Biochemist: How does an antibody grip a surface that mixes greasy helical side chains with polar loops and positive charges? Our target is the BTB domain of NPR1 from Malus hupehensis.

The target sequence: SDADIVVEGIPVGVHRCILASRSGFFRELFKREKGSSGKEDRPKYCMSDFLPYGDVGYEAFLVFLSYVYTGKLKPSP

The starting Fv, numbered sequentially along each chain: VH: QVQLQQSGAEVMKPGASVKISCKGTGYYSDFDVYEWVKQRPGHGLERIGEILPLFDLTNYNEKFRGKATFTADKSSKTAYMQLSSLTSEDSAVYYCARYDVFRYGKEYWGQGTSVTVSS VL: DVLMTQTPLSLPVSLGDQASISCRSSQSLLDDDGEYFLEWYLQKPGQSPKLLIYKASNLDSGVPDRFSGSGSGTDFTLKISRVEAEDLGVYYCFQDGTANGTFGGGTKLEIK

This is the structural model for those sequences.
């Protein structure tokens, strides 16, 4: 991973190129925003700052990432 | 009963573009995925791809990349598919299907939209 | 792309017969949880497809228990214990274990 998406205060490590290739929202986000620094080598993007989707929860975001990375989703225990 | 209502039949000229809508009724989830399927007479079913409106996430069958473009309007619970540079091979019935990524086995289909490309 | 081969192409039956439809994939459909990325759909004449079975053997809500699915690896079977008129149409298997899910060619269940 090369960046953190912070959801409900919890950092989630992601690959920006993967998100940008499949999500128009993240493609635009990564073009226009540098991210907030937490560590100098890892930009952070706080979801509450950038969304009409400000209510997306941590569990919901993990489900979204699973879909992005696998192309398929299934319920997780 | 949950229903997906697709826009009506289209008769198009070669080279044109067409935009098909798929509007959901009933239950709505932020995790609804809209899948698009093509059916030409005698060719069975062929998956085009899907969109999760949450974060505008798309997944295209590579065969249809450049041909099909998915968009969605979360507020109106409507998904769209645009087909560009139409040829006779695009003449088909196009279905949308909706499922929630949290639950297998809860999948709903639209009635289909017939697209006819004629010279 | 994963090739899905269905047999037979056409399956003529009398009402009340048992029916069996085969689907073979060009690669294993096993997932990390030990289940299979295989679905079965029925498309009745003039209607959209309807999901019958997911993960190879689980009946969708409202699907009668005369339908069953089985199989593993690359070989899968849909069975109907007693065919009724409402079961007639074209059956498709579908794999969704890759980024580009693919349908089988279809099996038409029809009256002799």
């Amino acid at each position: 991973s090369d960046a953190d998406i912070v959801v409900e205060g919890i950092p989630v490590g992601v690959h920006r190129c993967i998100l940008a290739s499949r999500s128009g929202f993240f493609r635009e986000l990564f073009k226009r925003e540098k991210g907030s620094s937490g560590k100098e080598d890892r930009p952070k993007y706080c979801m509450s700052d950038f969304l009409p989707y400000g209510d997306v929860g941590y569990e919901a975001f993990l489900v979204f990432l699973s879909y992005v990375y696998t192309g398929k989703l299934k319920p997780s225990p | 009963q949950v229903q997906l209502q697709q826009s009506g039949a289209e008769v198009m000229k070669p080279g044109a573009s067409v935009k098909i809508s798929c509007k959901g009724t009933g239950y709505y989830s932020d995790f609804d995925v809209y899948e698009w399927v093509k059916q030409r007479p005698g060719h069975g079913l062929e998956r085009i791809g899907e969109i999760l409106p949450l974060f505008d996430l798309t997944n295209y069958n590579e065969k249809f990349r450049g041909k099909a473009t998915f968009t969605a309007d979360k507020s109106s619970k409507t998904a769209y598919m645009q087909l560009s540079s139409l040829t006779s091979e695009d003449s088909a019935v196009y279905y949308c299907a909706r499922y929630d990524v949290f639950r297998y086995g809860k999948e709903y289909w639209g009635q289909g939209t017939s697209v006819t490309v004629s010279s | 792309d994963v090739l899905m081969t269905q047999t037979p192409l056409s399956l003529p039956v009398s009402l009340g017969d048992q029916a069996s439809i085969s689907c073979r994939s060009s690669q294993s459909l096993l997932d990390d949880d030990g289940e299979y990325f295989l679905e079965w759909y029925l498309q009745k004449p003039g209607q959209s497809p309807k999901l019958l079975i997911y993960k190879a053997s689980n009946l969708d809500s409202g699907v009668p228990d005369r339908f069953s699915g089985s199989g593993s690896g690359t070989d899968f079977t849909l069975k109907i214990s007693r065919v009724e008129a409402e079961d007639l149409g074209v059956y498709y298997c579908f794999q969704d274990g890759t980024a580009n899910g693919t349908f089988g060619g279809g099996t038409k269940l029809e009256i002799k």

Structural biologist: It has to bury the hydrocarbon without stranding polar groups. All the structures and outcomes here are computed, and none has been checked by experiment.

Biochemist: In the first trial, would heavy-chain D56E and L57V be a predicted gain or loss for binding?

Structural biologist: A large gain, and this becomes the template. In CDR-H2, E56 keeps the backbone hydrogen bond to target G24. V57 retains leucine's contacts with target R22, F64, Y67 and V68 and adds S23. The shorter side chain may fit more snugly, though neither mutation is tested alone.

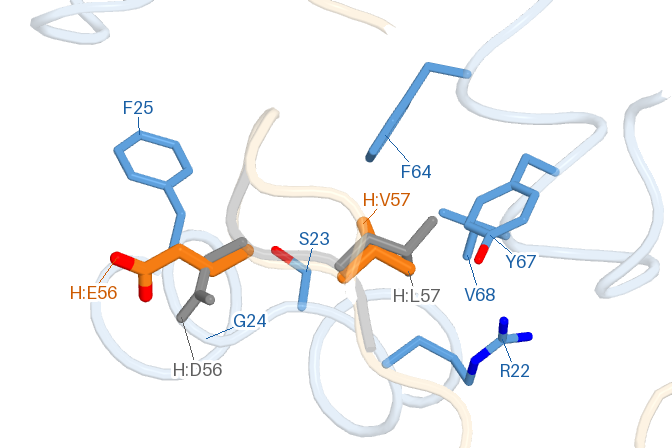
Heavy-chain L57V and D56E near target R22, G24, F64 and Y67, with old side chains gray, new ones orange and target residues blue. In every panel, a dashed line is a polar contact in that particular model; the text goes by what most predictions agree on, which may be fewer bonds.

Biochemist: Would heavy-chain L52P, L54T, T58R and Y99H be expected to mature affinity?

Structural biologist: No, predicted affinity erodes, so the template stays. The binder shifts. Position 54 gives up packing on target Y53 and F64, and position 58 loses its hydrogen bonds to target R22. Either loss could matter.

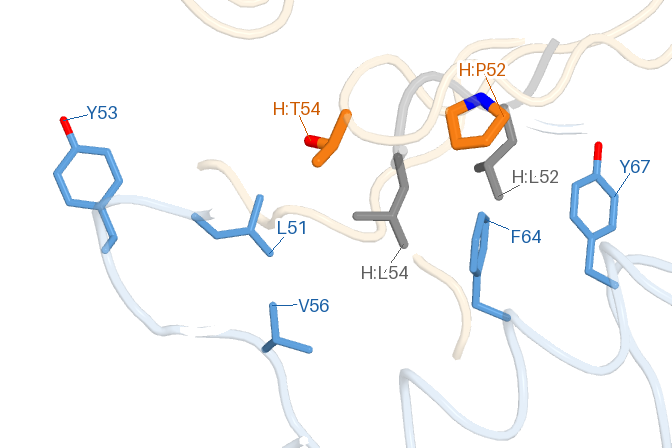
Heavy-chain L54T and L52P near target L51, Y53, F64 and Y67.

Biochemist: Do heavy-chain V57R, T58N, V101I and F102L make the binder stickier in the model?

Structural biologist: No, far less sticky, and no reliable complex emerges. Arginine at 57 would put a long, charged side chain where valine meets a largely hydrophobic patch beside target R22. That is one plausible cause.

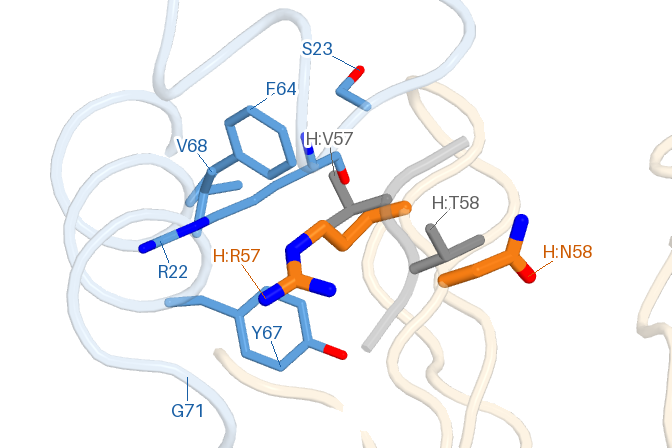
Heavy-chain V57R and T58N near target R22, F64, Y67 and V68.

Biochemist: Are heavy-chain L52N, F55M, E56A and Y99L a computed gain or loss?

Structural biologist: A large loss, again with the binder's placement uncertain. In the template, L52 rests on target Y67, and F55 nestles among target F25, F26, M47 and F64. A polar amide and a flexible methionine probably replace them poorly.

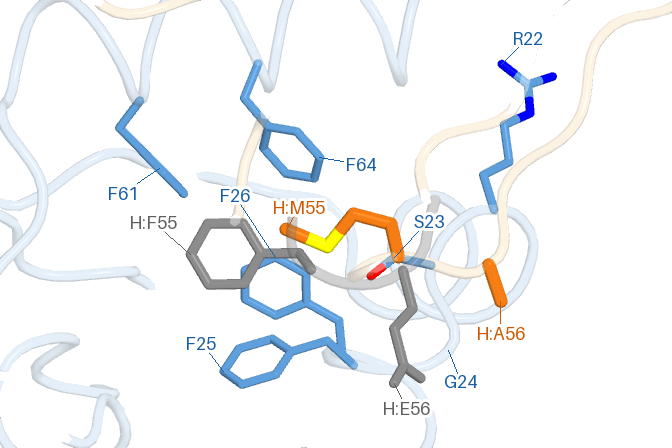
Heavy-chain F55M and E56A near target G24, F25, F26 and F64.

Biochemist: Would heavy-chain F55L and F102A count as affinity-maturing?

Structural biologist: No, modelled affinity falls. Leucine stays in the pocket but no longer reaches target Y53 or V56, while alanine at 102 in CDR-H3 only grazes target V63. Both remove hydrophobic surface, which probably explains the drop.

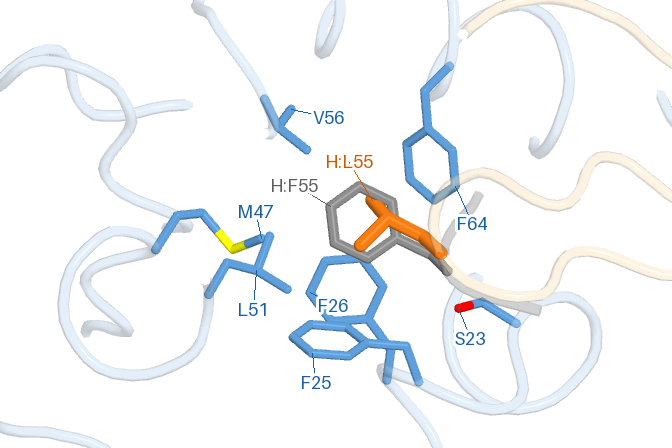
Heavy-chain F55L near target F25, F26, M47, V56 and F64.

Biochemist: Is the binder predicted to be stickier with heavy-chain L54F, V101L and R103V plus light-chain G97V?

Structural biologist: Yes, stickier, and all four enter the template. The binder repositions: F54 lies against target F25 and P52, and L101 meets target F64 and Y67, whereas valine touched L73. Heavy-chain D30 also gains contacts with target L51, P52 and Y53. The other two mutated positions make little or no contact, so the larger hydrophobic groups at 54 and 101 are likelier contributors.

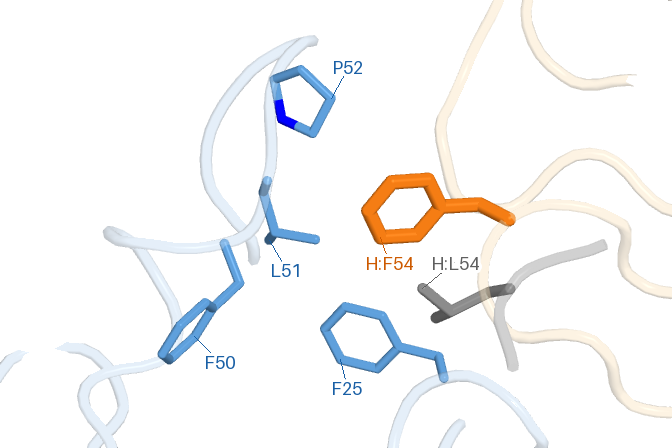
Heavy-chain L54F near target F25, L51 and P52, with the old binder laid onto the new pose.

Biochemist: Do heavy-chain F54L, E56G and Y99V with light-chain V97G give a predicted gain or loss?

Structural biologist: A loss. Leucine at 54 lets go of target F25 and P52, and valine at 99 scarcely reaches target L73, where tyrosine packed. Glycine keeps the backbone bond to target G24, so lost packing seems the better explanation.

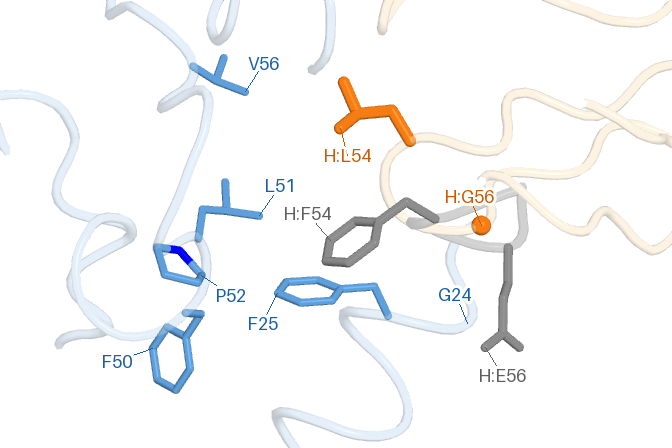
Heavy-chain E56G and F54L near target G24, F25 and P52.

Biochemist: Should heavy-chain Y28T and F55Y mature affinity?

Structural biologist: No, computed affinity declines. Position 28 loses its contact with target Y53, and heavy-chain D30 loses its contacts too. Y55 still occupies the pocket and hydrogen-bonds to the backbone of target Y53, so it isn't clearly responsible.

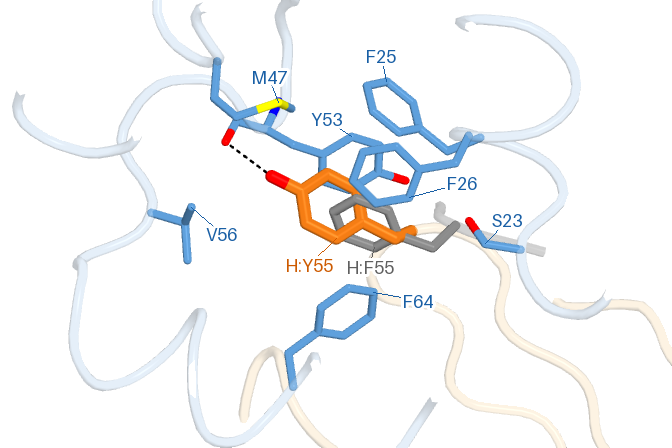
Heavy-chain F55Y near target F25, F26, M47, Y53 and F64.

Biochemist: Do heavy-chain F31Y and Y104W with light-chain D32V and F37Q make it stickier?

Structural biologist: No, it is predicted to be much less sticky. W104 spreads along target K74 through P77, but Y31 in CDR-H1 gives up phenylalanine's packing on target L51, V56 and F64, and light-chain Q37 only brushes target K74. Extra contact at the edge apparently cannot compensate.

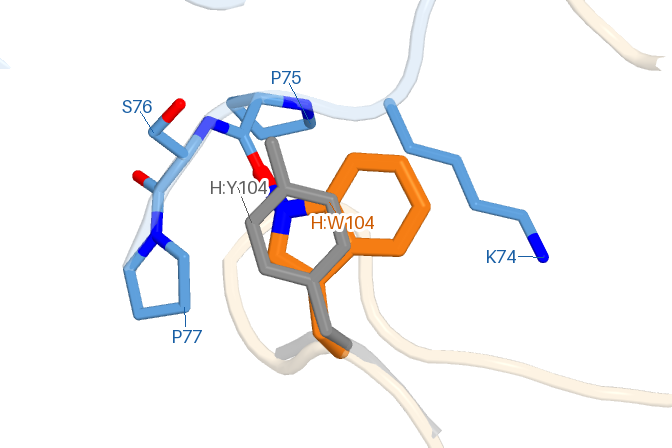
Heavy-chain Y104W near target K74, P75, S76 and P77, with the old binder laid onto the new pose.

Biochemist: And heavy-chain F31Y with T58S, gain or loss?

Structural biologist: A large predicted loss. Y31 holds target V56 and F64 but loses L51, while position 58 had only a marginal contact with target R22 to give up. I suspect the added hydroxyl suits this greasy patch badly, though it isn't tested alone.

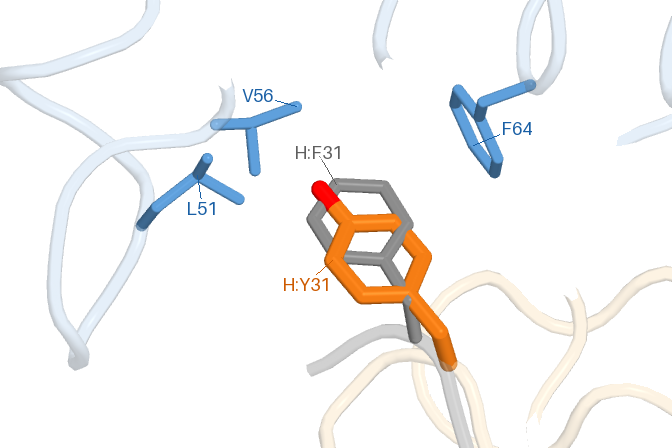
Heavy-chain F31Y near target L51, V56 and F64.

Biochemist: Would the model call heavy-chain F31W, E50V, Y99K and L101K affinity-maturing?

Structural biologist: No, predicted affinity erodes sharply, and the complex has no dependable arrangement. Valine cannot make E50's hydrogen bond to target Y67, and lysine at 101 would bring charge against target F64 and Y67. Both are plausible liabilities.

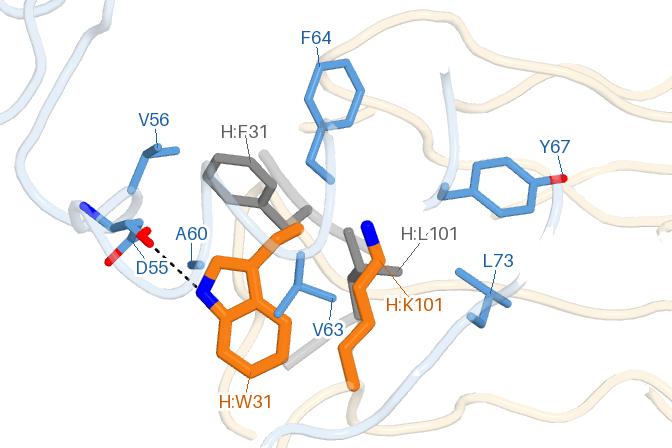
Heavy-chain F31W and L101K near target V56, A60, F64 and Y67.

Biochemist: Do heavy-chain D32L, F55Y, F102L and Y104E make the modelled binder stickier?

Structural biologist: Yes, stickier, giving a new template. Y55 keeps its backbone bonds and packs on target F25, F26 and F64, while L102 covers target A60 and V63. Both touch fewer residues than before, and L32 and E104 make no lasting contact. Heavy-chain F31, F54 and V57 do gain packing, but the contacts don't fully explain the result. Evidently tyrosine is acceptable at 55 in this combination.

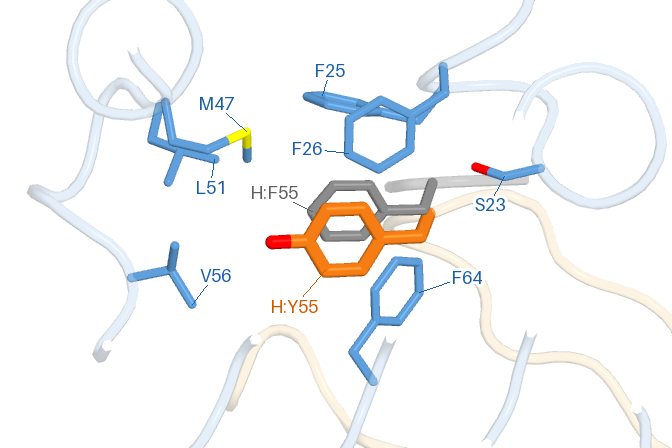
Heavy-chain F55Y near target S23, F25, F26 and F64.

Biochemist: Would heavy-chain F31W, L52A, N59E and L101I be a gain or a loss?

Structural biologist: A large computed loss. W31 and I101 touch the same residues as their predecessors, but alanine at 52 loses target F64 and nearly loses Y67. That may leave a cavity, and tryptophan could also fit less well.

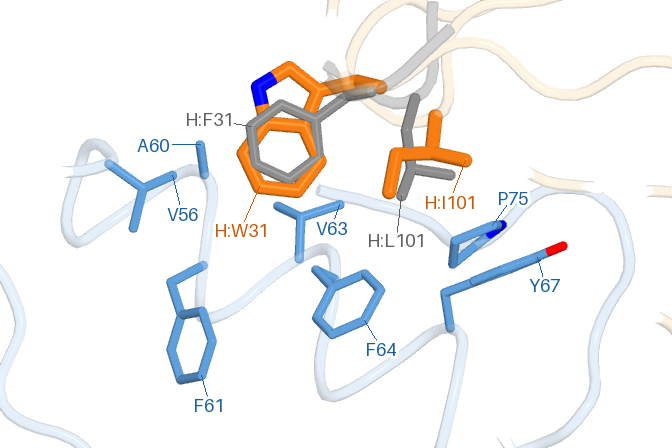
Heavy-chain L101I and F31W near target V56, A60, V63, F64 and Y67.

Biochemist: Would heavy-chain Y99W with light-chain S28R, D32S and D96R mature affinity?

Structural biologist: No, predicted affinity stays about flat, and the template stands. W99 gains packing on target K74, while light-chain 96 loses its salt bridge to target K72. These may cancel, or both may matter little. The other two positions stay clear of the target.

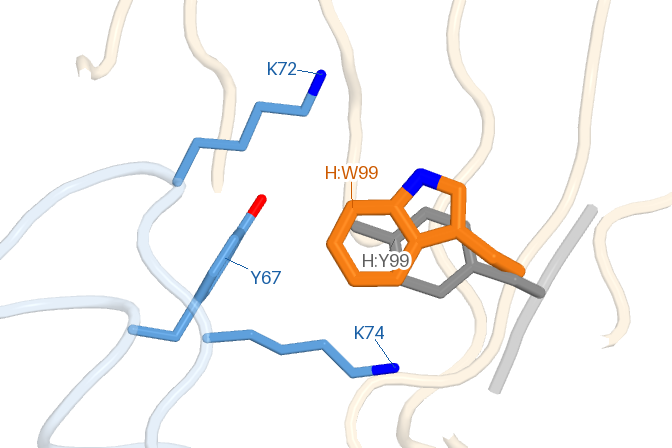
Heavy-chain Y99W near target Y67, K72 and K74.

Biochemist: Is it stickier with heavy-chain L52I and Y55A plus light-chain S28W and D32E?

Structural biologist: No, far less sticky by prediction, with no trustworthy placement. Alanine removes the ring from among target F25, F26 and F64, and isoleucine reshapes the contact with F64 and Y67. Neither light-chain position was touching the target, so the emptied pocket is my main suspect.

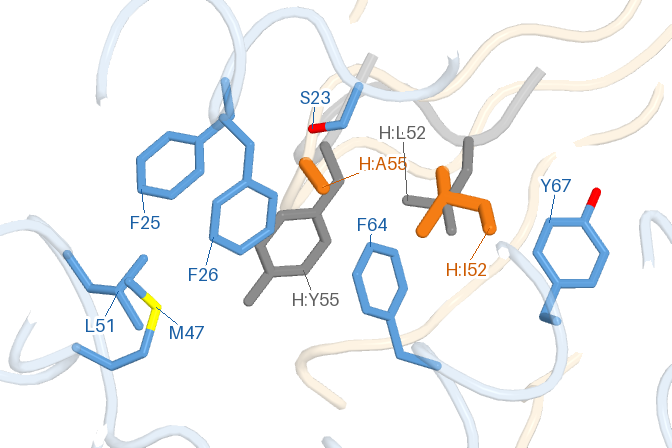
Heavy-chain Y55A and L52I near target F25, F26, F64 and Y67.

Biochemist: Which design comes out best overall?

Structural biologist: The template from trial twelve, which also carries the mutations of trials one and six. It is predicted to bind far better than the start, with moderate confidence in its interface.

Its sequence: VH: QVQLQQSGAEVMKPGASVKISCKGTGYYSDFLVYEWVKQRPGHGLERIGEILPFYEVTNYNEKFRGKATFTADKSSKTAYMQLSSLTSEDSAVYYCARYDLLVEGKEYWGQGTSVTVSS VL: DVLMTQTPLSLPVSLGDQASISCRSSQSLLDDDGEYFLEWYLQKPGQSPKLLIYKASNLDSGVPDRFSGSGSGTDFTLKISRVEAEDLGVYYCFQDVTANGTFGGGTKLEIK

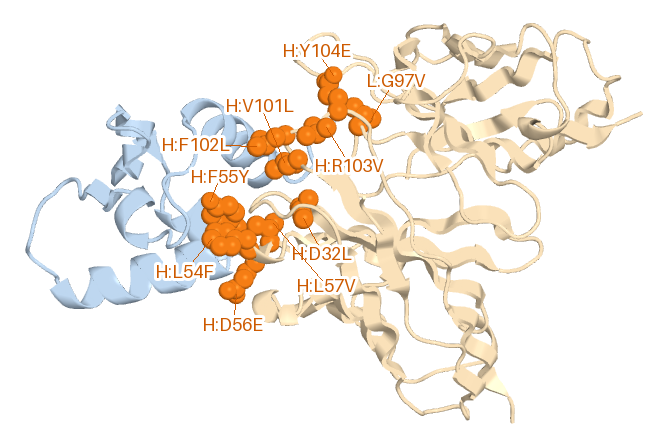
The whole final complex, with the target pale blue, the binder pale orange and side chains that differ from the start as orange spheres.

Biochemist: So what does this target want?

Structural biologist: The predictions favor hydrophobic cover around target F64 and Y67, supplied by heavy-chain F31, L52, V57 and L101, with L102 over target A60 and V63. They favor aromatic rings at heavy-chain 54 and 55 beside target F25, and CDR-H2 backbone hydrogen bonds to target S23, G24 and F25. Heavy-chain E50 supplies a polar partner for target Y67 and K72, whereas the light-chain D96 salt bridge looks negotiable.

They disfavor tyrosine or tryptophan at heavy-chain 31, replacing L52, losing the ring at 55, and positive charge at 57 or 101. Since the mutations always come in groups, each preference remains an inference.